Client: The target is a TerB family tellurite resistance protein from Halioglobus sp., or possibly one domain of it.

Target sequence: MEYCEDDARFDGTNLVVGLPREGETYDARYLISTLLVYVAKSDGEISEQESSRMIDLLSTQLEIPGPEALERLRTAIMALSDDRDIVTRLQAIAHGLCDEQKFEILWMMLDVMVVDKKLQRSEIDAITLAGQVLGLPLDTIHAQLRAITANK

Starting minibinder: SEREEREFRRILRDFIEDIVDFLRERDPEFSIRREGGNVYLISPSGEEVNLVDSSLSSILRFLRRNGKSRLAERFKEFYRRSFHKRLREIFRLA

A model of the two together, with the target as the first chain:
Amino acid sequence: MEYCEDDARFDGTNLVVGLPREGETYDARYLISTLLVYVAKSDGEISEQESSRMIDLLSTQLEIPGPEALERLRTAIMALSDDRDIVTRLQAIAHGLCDEQKFEILWMMLDVMVVDKKLQRSEIDAITLAGQVLGLPLDTIHAQLRAITANK
Amino acid sequence: SEREEREFRRILRDFIEDIVDFLRERDPEFSIRREGGNVYLISPSGEEVNLVDSSLSSILRFLRRNGKSRLAERFKEFYRRSFHKRLREIFRLA
């Protein structure tokens, strides 16, 4: 398994991209929160199951307080409504990640979306779009989707 | 807008009050202290957790450490439902 030559790294909850003299700081919480809303919003309303998995991810795995999680999700909702360049902006942040980091984020999102072994078409389309925002090849995204549905 | 910001801040307060109401109803041995924008849950031994500035996992660990594992399981489920309710309200604002 190979890592990117210009690996992004965490400085607290922020991603730092590039060499120290040209490093660019990204907010991993912003990327993850916005992608979660992007995917969940594709189905219209956020379901109780999706909300439960979002708070589990944000407030147990990522150790974000619940009120802060609500604030970050609100910011994401507003950004997706108001920022016509939001997809391009998310792609730019994601471009600074290596493939392993992109896969970890994709797995986090799959964990939120997939409740049982079967995926609906809208869920497949949403995850595929999110994977493409991360810059992952379609074949790679589809292999991950097959893996999670096979891995009960 | 300023109206939307005020409503959002109300939703956050209501989320915390849901939690406080749940805990107070189910275990009177804990006490509540409000200080500025923070709300502390205080165990009989004097140990504290900040309900506003602590993750769900931190609050669950606090409850379990104080011998309240059953309450922690019920709290986790209530927290999820309250979070969902408040997130839906946020969606409606947007």

Consultant: Every structure and every gain, loss or tie discussed here is computed rather than measured.

Client: The starting design is our template. Its Ser58, in helix 2, only grazes target Glu63. How is predicted binding affected by Ser58→Leu?

Consultant: It isn't, really. Leucine also just brushes Glu63, so its extra bulk seems to find little to rest against.

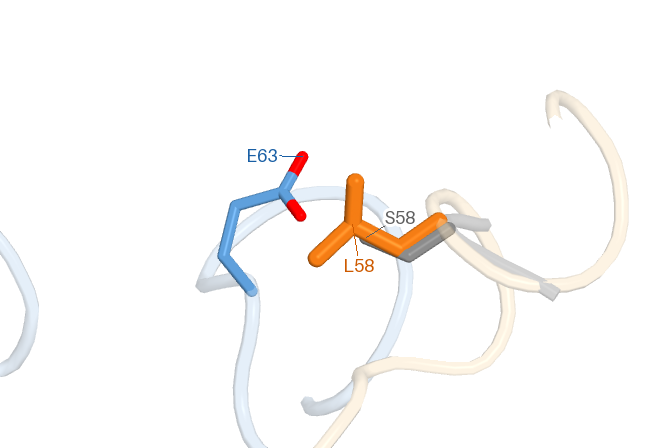
Ser58→Leu near target Glu63, with the old side chain gray, the new one orange and target residues blue. In every panel, a dashed line is a polar contact in that particular model; the text counts only contacts that most of the models share.

Client: Binder Arg9, in helix 1, has no lasting target contact. Is Arg9→Pro a better binder, worse or equivalent?

Consultant: Equivalent, as predicted. Proline makes no steady contact either, though it can strain a helix. Binder Glu5 loses its salt bridge to target Arg74, while binder Glu4 and Arg86 meet target Met78 and Leu70, respectively, perhaps compensating.

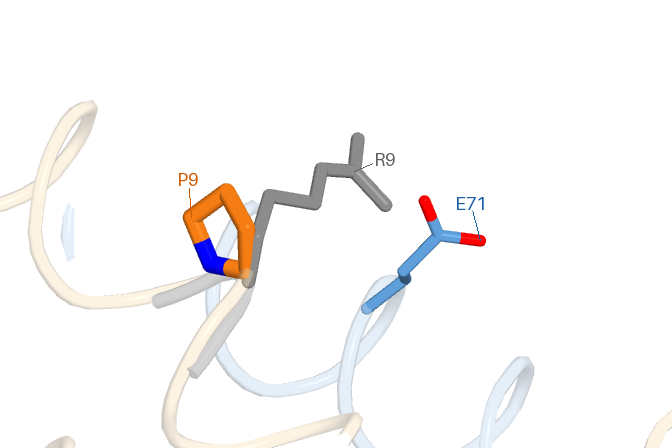
Arg9→Pro, shown with target Glu71.

Client: The template keeps that salt bridge from helix 1 to target Arg74. Which way does Glu5→Ser move binding?

Consultant: Neither way, computationally. Serine hardly reaches Arg74, suggesting the charge pair adds little, as is common on protein surfaces.

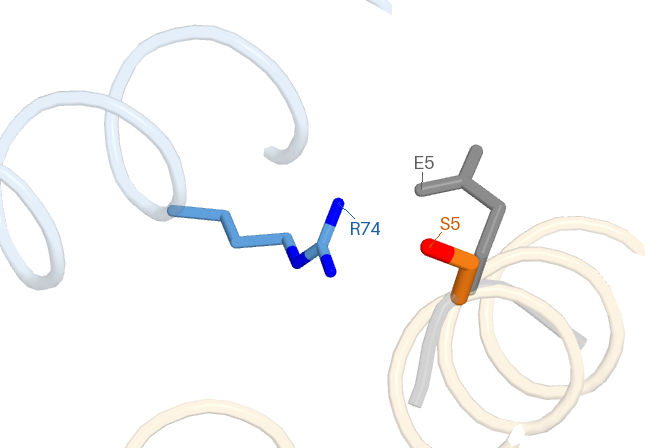
Glu5→Ser beside target Arg74.

Client: Binder Phe8, in helix 1, rests against target Leu70, Glu71 and Arg74. Is binding better after Phe8→Tyr?

Consultant: Not better; it is predicted to be unchanged. Tyrosine stays against Glu71 and Arg74 and hydrogen-bonds to the Glu71 backbone, but leaves Leu70. That may be an even trade.

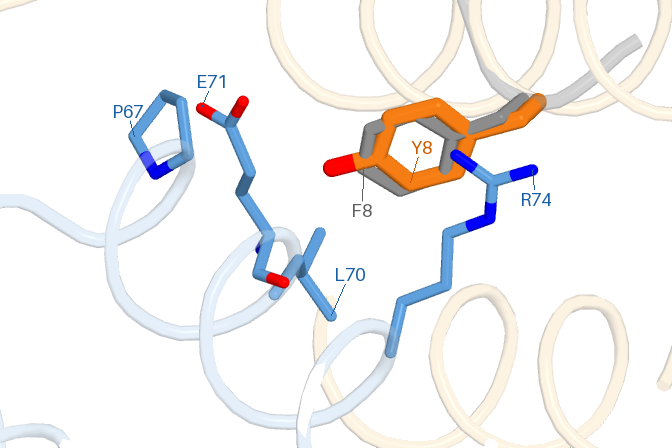
Phe8→Tyr with target Pro67, Leu70, Glu71 and Arg74.

Client: In helix 3, binder Arg80 lies against target Ser52 and forms a salt bridge with Asp56. Does binding drop with Arg80→His?

Consultant: No, predicted binding climbs, and this becomes the template. Histidine keeps the Ser52 contact and hydrogen-bonds to Asp56. Binder Phe83 gains contact with target Gly66, and helix 2 rearranges its bonds to target Ser59. A shorter side chain may let the surfaces settle together better.

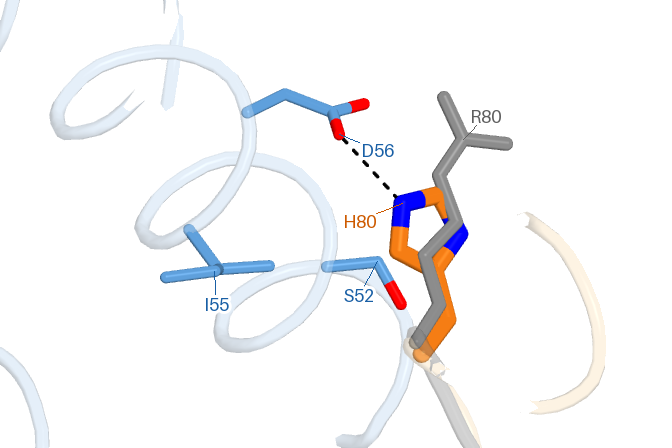
Arg80→His with target Ser52, Ile55 and Asp56.

Client: Binder Ser57, in helix 2, now hydrogen-bonds to target Ser59 through both backbone and side chain. What does Ser57→Val do to binding?

Consultant: Very little, by prediction. Valine retains the backbone bond and nestles against target Ser59 and Thr60, which plausibly makes up for the missing hydroxyl.

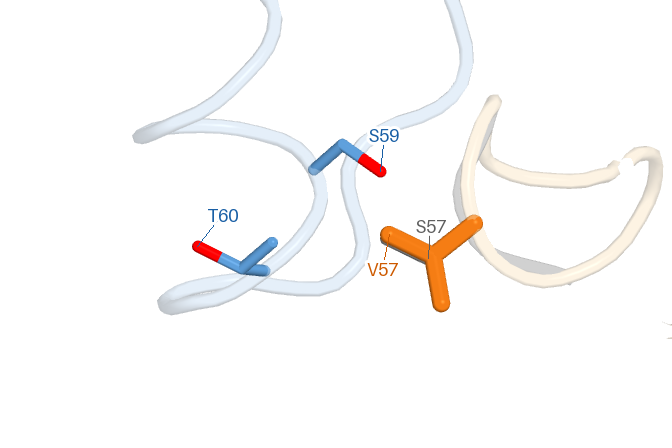
Ser57→Val beside target Ser59 and Thr60.

Client: Binder Asp53, in a loop, skims target Pro65. How would you evaluate Asp53→Ile: better, worse or equivalent?

Consultant: Equivalent in the predictions. Isoleucine gets no more purchase on Pro65, and a hydrophobic side chain probably helps only if it can be buried.

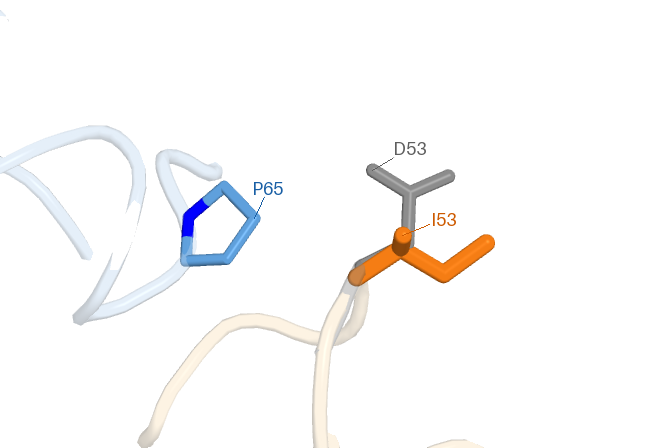
Asp53→Ile near target Pro65.

Client: Binder Phe83, in helix 3, sits among target Ile55, Gly66, Ala69, Leu70 and Leu73. In which direction does Phe83→Trp take binding?

Consultant: Downward: predicted binding deteriorates. Tryptophan keeps those partners, reaches target Ser51 and hydrogen-bonds to the Gly66 backbone. However, binder Phe15 and Arg86 lose Leu70, and binder His84 loses its hydrogen bond to Ser51. The larger ring may be crowding its neighbors out of place, so phenylalanine stays.

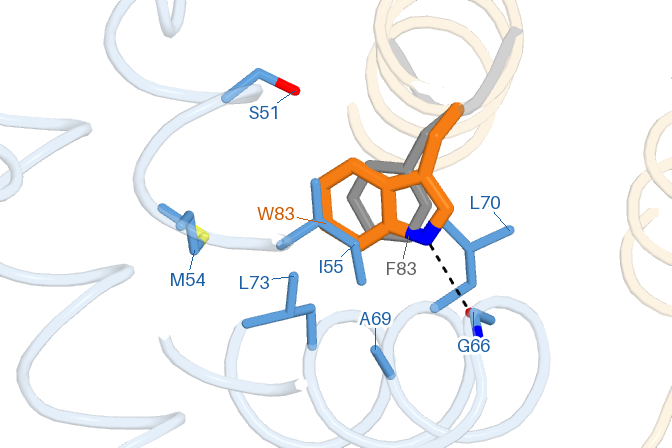
Phe83→Trp among target Ser51, Met54, Ile55, Gly66, Ala69, Leu70 and Leu73.

Client: Next along helix 3, His84 touches target Ser47, Glu48 and Ser51, hydrogen-bonding to the last. Does His84→Phe improve binding, or not?

Consultant: It does, by prediction, and it joins His80 in the template. Phenylalanine covers the same residues without the hydrogen bond, while binder Ser58 and Arg61 pick up polar links to target Glu63. Even polar residues have carbon surfaces, which a broad nonpolar ring may cover better.

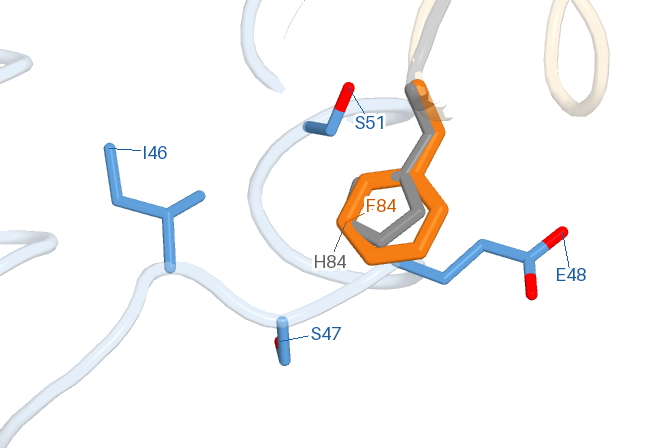
His84→Phe with target Ile46, Ser47, Glu48 and Ser51.

Client: With Phe84 now lying across target Ser47, Glu48 and Ser51, does Phe84→Asn make binding drop?

Consultant: Yes, predicted binding drops sharply. Asparagine still touches Glu48 and restores a hydrogen bond to Ser51, but loses Ser47, and binder Ser57 gives up its bonds to target Ser59. Taken with histidine, this suggests that coverage by a ring matters more than bonding to Ser51. The template keeps Phe84.

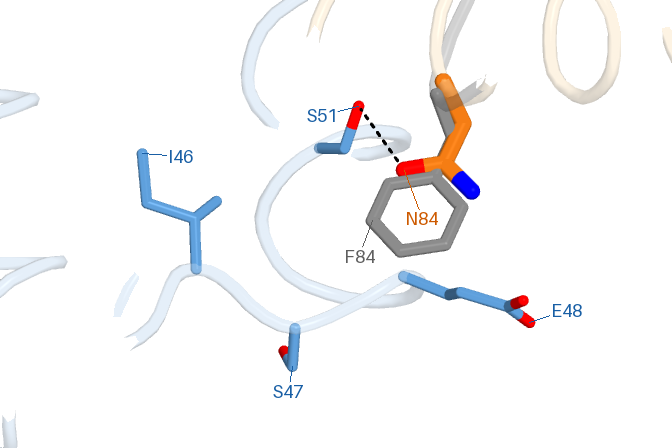
Phe84→Asn with target Ile46, Ser47, Glu48 and Ser51.

Client: Binder Ser54, in the loop, lightly touches target Pro65 and Gly66. How does Ser54→Phe affect binding?

Consultant: Hardly at all, in the model. The ring makes the same glancing contact, so this loop apparently lies too far out to benefit from bulk.

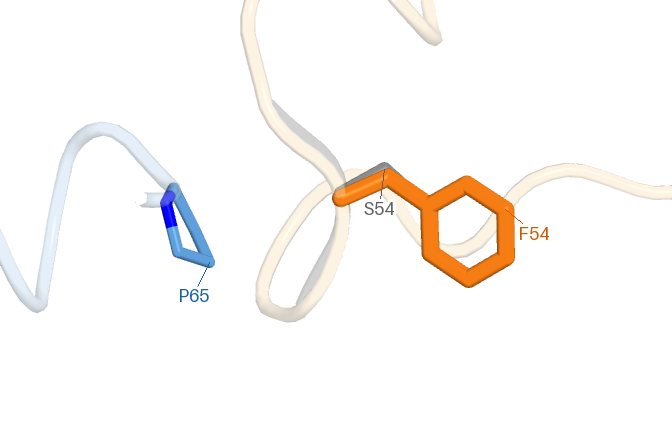
Ser54→Phe near target Pro65.

Client: Binder Leu87, in helix 3, presses against target Leu70 and Leu73. Is Leu87→Ala better, worse or equivalent?

Consultant: A worse binder, as computed. Alanine scarcely reaches those leucines or target Ser51, and binder Phe83 loses target Gly66 and Leu73. The smaller side chain likely leaves a gap in the hydrophobic center, so leucine stays.

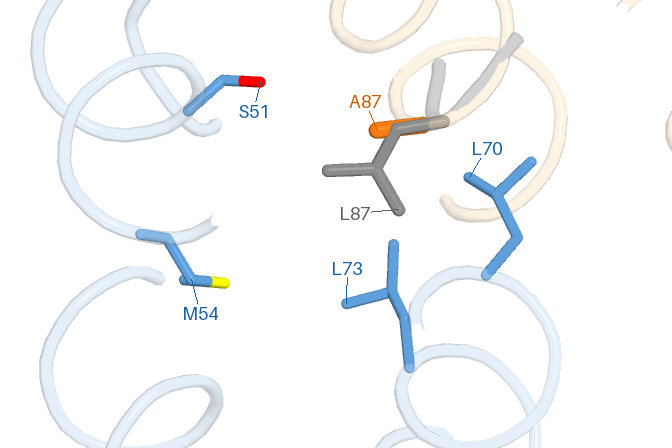
Leu87→Ala with target Ser51, Met54, Leu70 and Leu73.

Client: Binder Leu12, in helix 1, contacts target Pro67 and Leu70. Which way does binding go with Leu12→Tyr?

Consultant: No directional change is predicted. Tyrosine keeps Leu70, swaps Pro67 for Glu71 and hydrogen-bonds to target Arg74. Binder Phe8 meanwhile loses Leu70 and Glu71, so one ring may simply be taking over from the other.

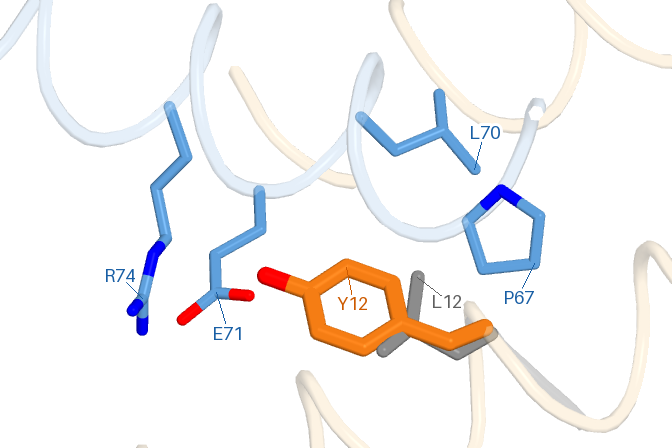
Leu12→Tyr with target Pro67, Leu70, Glu71 and Arg74.

Client: The binder's last residue, Ala94, brushes target Ile77 and Met78. Is binding any better after Ala94→Gly?

Consultant: No, the prediction is about the same. Glycine has no consistent contact, so the methyl group at this tip was probably contributing little.

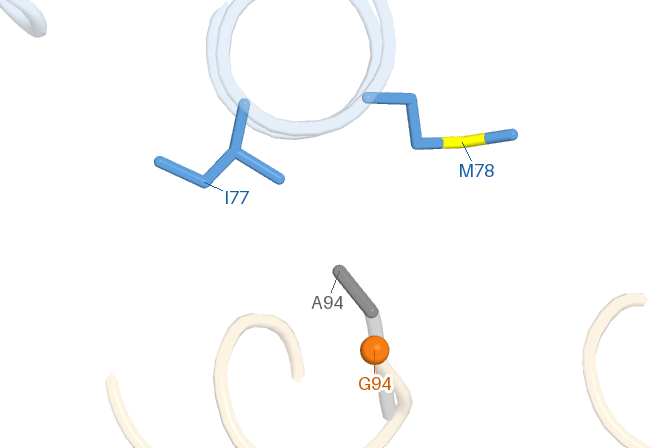
Ala94→Gly near target Ile77 and Met78.

Client: The template's His80 lies against target Ser52 and Asp56, hydrogen-bonding to the aspartate. Does binding fall with His80→Glu?

Consultant: No, predicted binding holds steady. Glutamate rests on target Ser52 and Ile55, although its negative charge sits close to Asp56. Pairing with Asp56 therefore seems dispensable. Both side chains are shorter than arginine, which may matter more, but the contacts don't settle it. His80 remains.

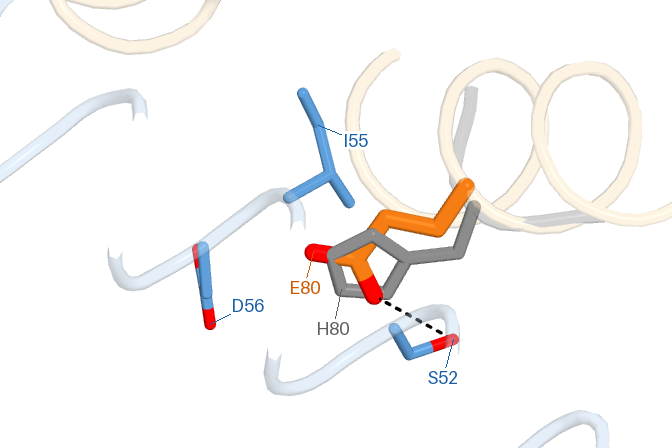
His80→Glu with target Ser52, Ile55 and Asp56.

Client: Binder Phe8 still touches target Leu70, Glu71 and Arg74. What is the effect of Phe8→Tyr on the current template?

Consultant: Again, essentially none is predicted. Tyrosine keeps Glu71 and Arg74 and leaves Leu70, this time without the backbone hydrogen bond. Either ring appears adequate, with or without that bond.

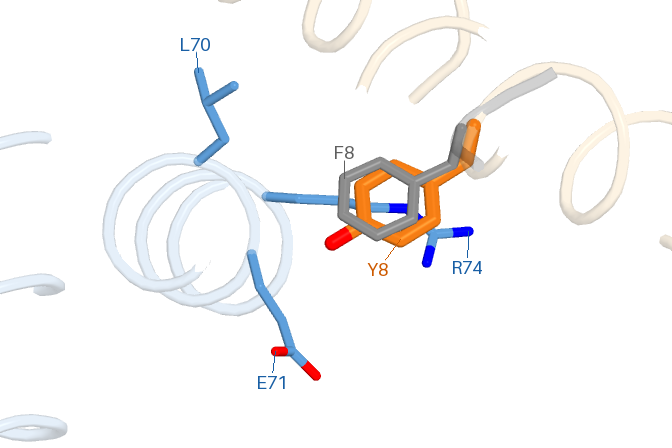
Phe8→Tyr with target Leu70, Glu71 and Arg74.

Client: And binder Leu12, against target Pro67 and Leu70: is Leu12→Ile better, worse or equivalent?

Consultant: Equivalent, by prediction. Isoleucine touches the same residues, as might be expected from its similar size and hydrophobicity.

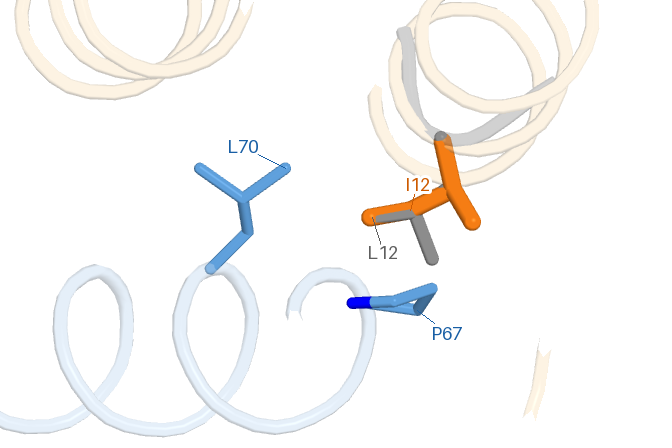
Leu12→Ile beside target Pro67 and Leu70.

Client: Which design is best overall?

Consultant: The template carrying the substitutions Arg80→His and His84→Phe. It is predicted to bind far better than the starting design, with a confidently modelled interface.

Final sequence: SEREEREFRRILRDFIEDIVDFLRERDPEFSIRREGGNVYLISPSGEEVNLVDSSLSSILRFLRRNGKSRLAERFKEFYHRSFFKRLREIFRLA

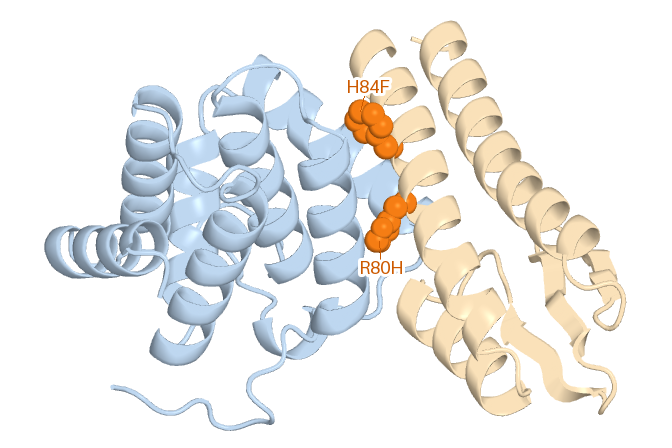
The final complex, with the target pale blue, the binder pale orange and side chains that differ from the start as orange spheres.

Client: So what does this target want from a binder?

Consultant: The predictions favor well-fitted nonpolar side chains along binder helix 3. That means phenylalanine at 83 against target Ile55, Ala69, Leu70 and Leu73, leucine at 87 against the same leucines, and phenylalanine at 84 over target Ser47, Glu48 and Ser51. At 80, histidine is preferred to arginine, and glutamate does about as well as histidine.

Helix 1 covers the target from Pro67 to Arg74 and is more forgiving, accepting either phenylalanine or tyrosine at 8, and leucine, isoleucine or tyrosine at 12. Binder Phe15, Ile90 and Phe91 add hydrophobic contact, though no trial varies them. Helix 2 supplies polar links to target Ser59 and Glu63.

The predictions argue against enlarging 83 to tryptophan, shrinking 87 to alanine and, above all, putting a small polar residue such as asparagine at 84. They show no reward for hydrophobic bulk at binder positions 53, 54 or 58, and an extra hydrogen bond or salt bridge is no guarantee of a better design.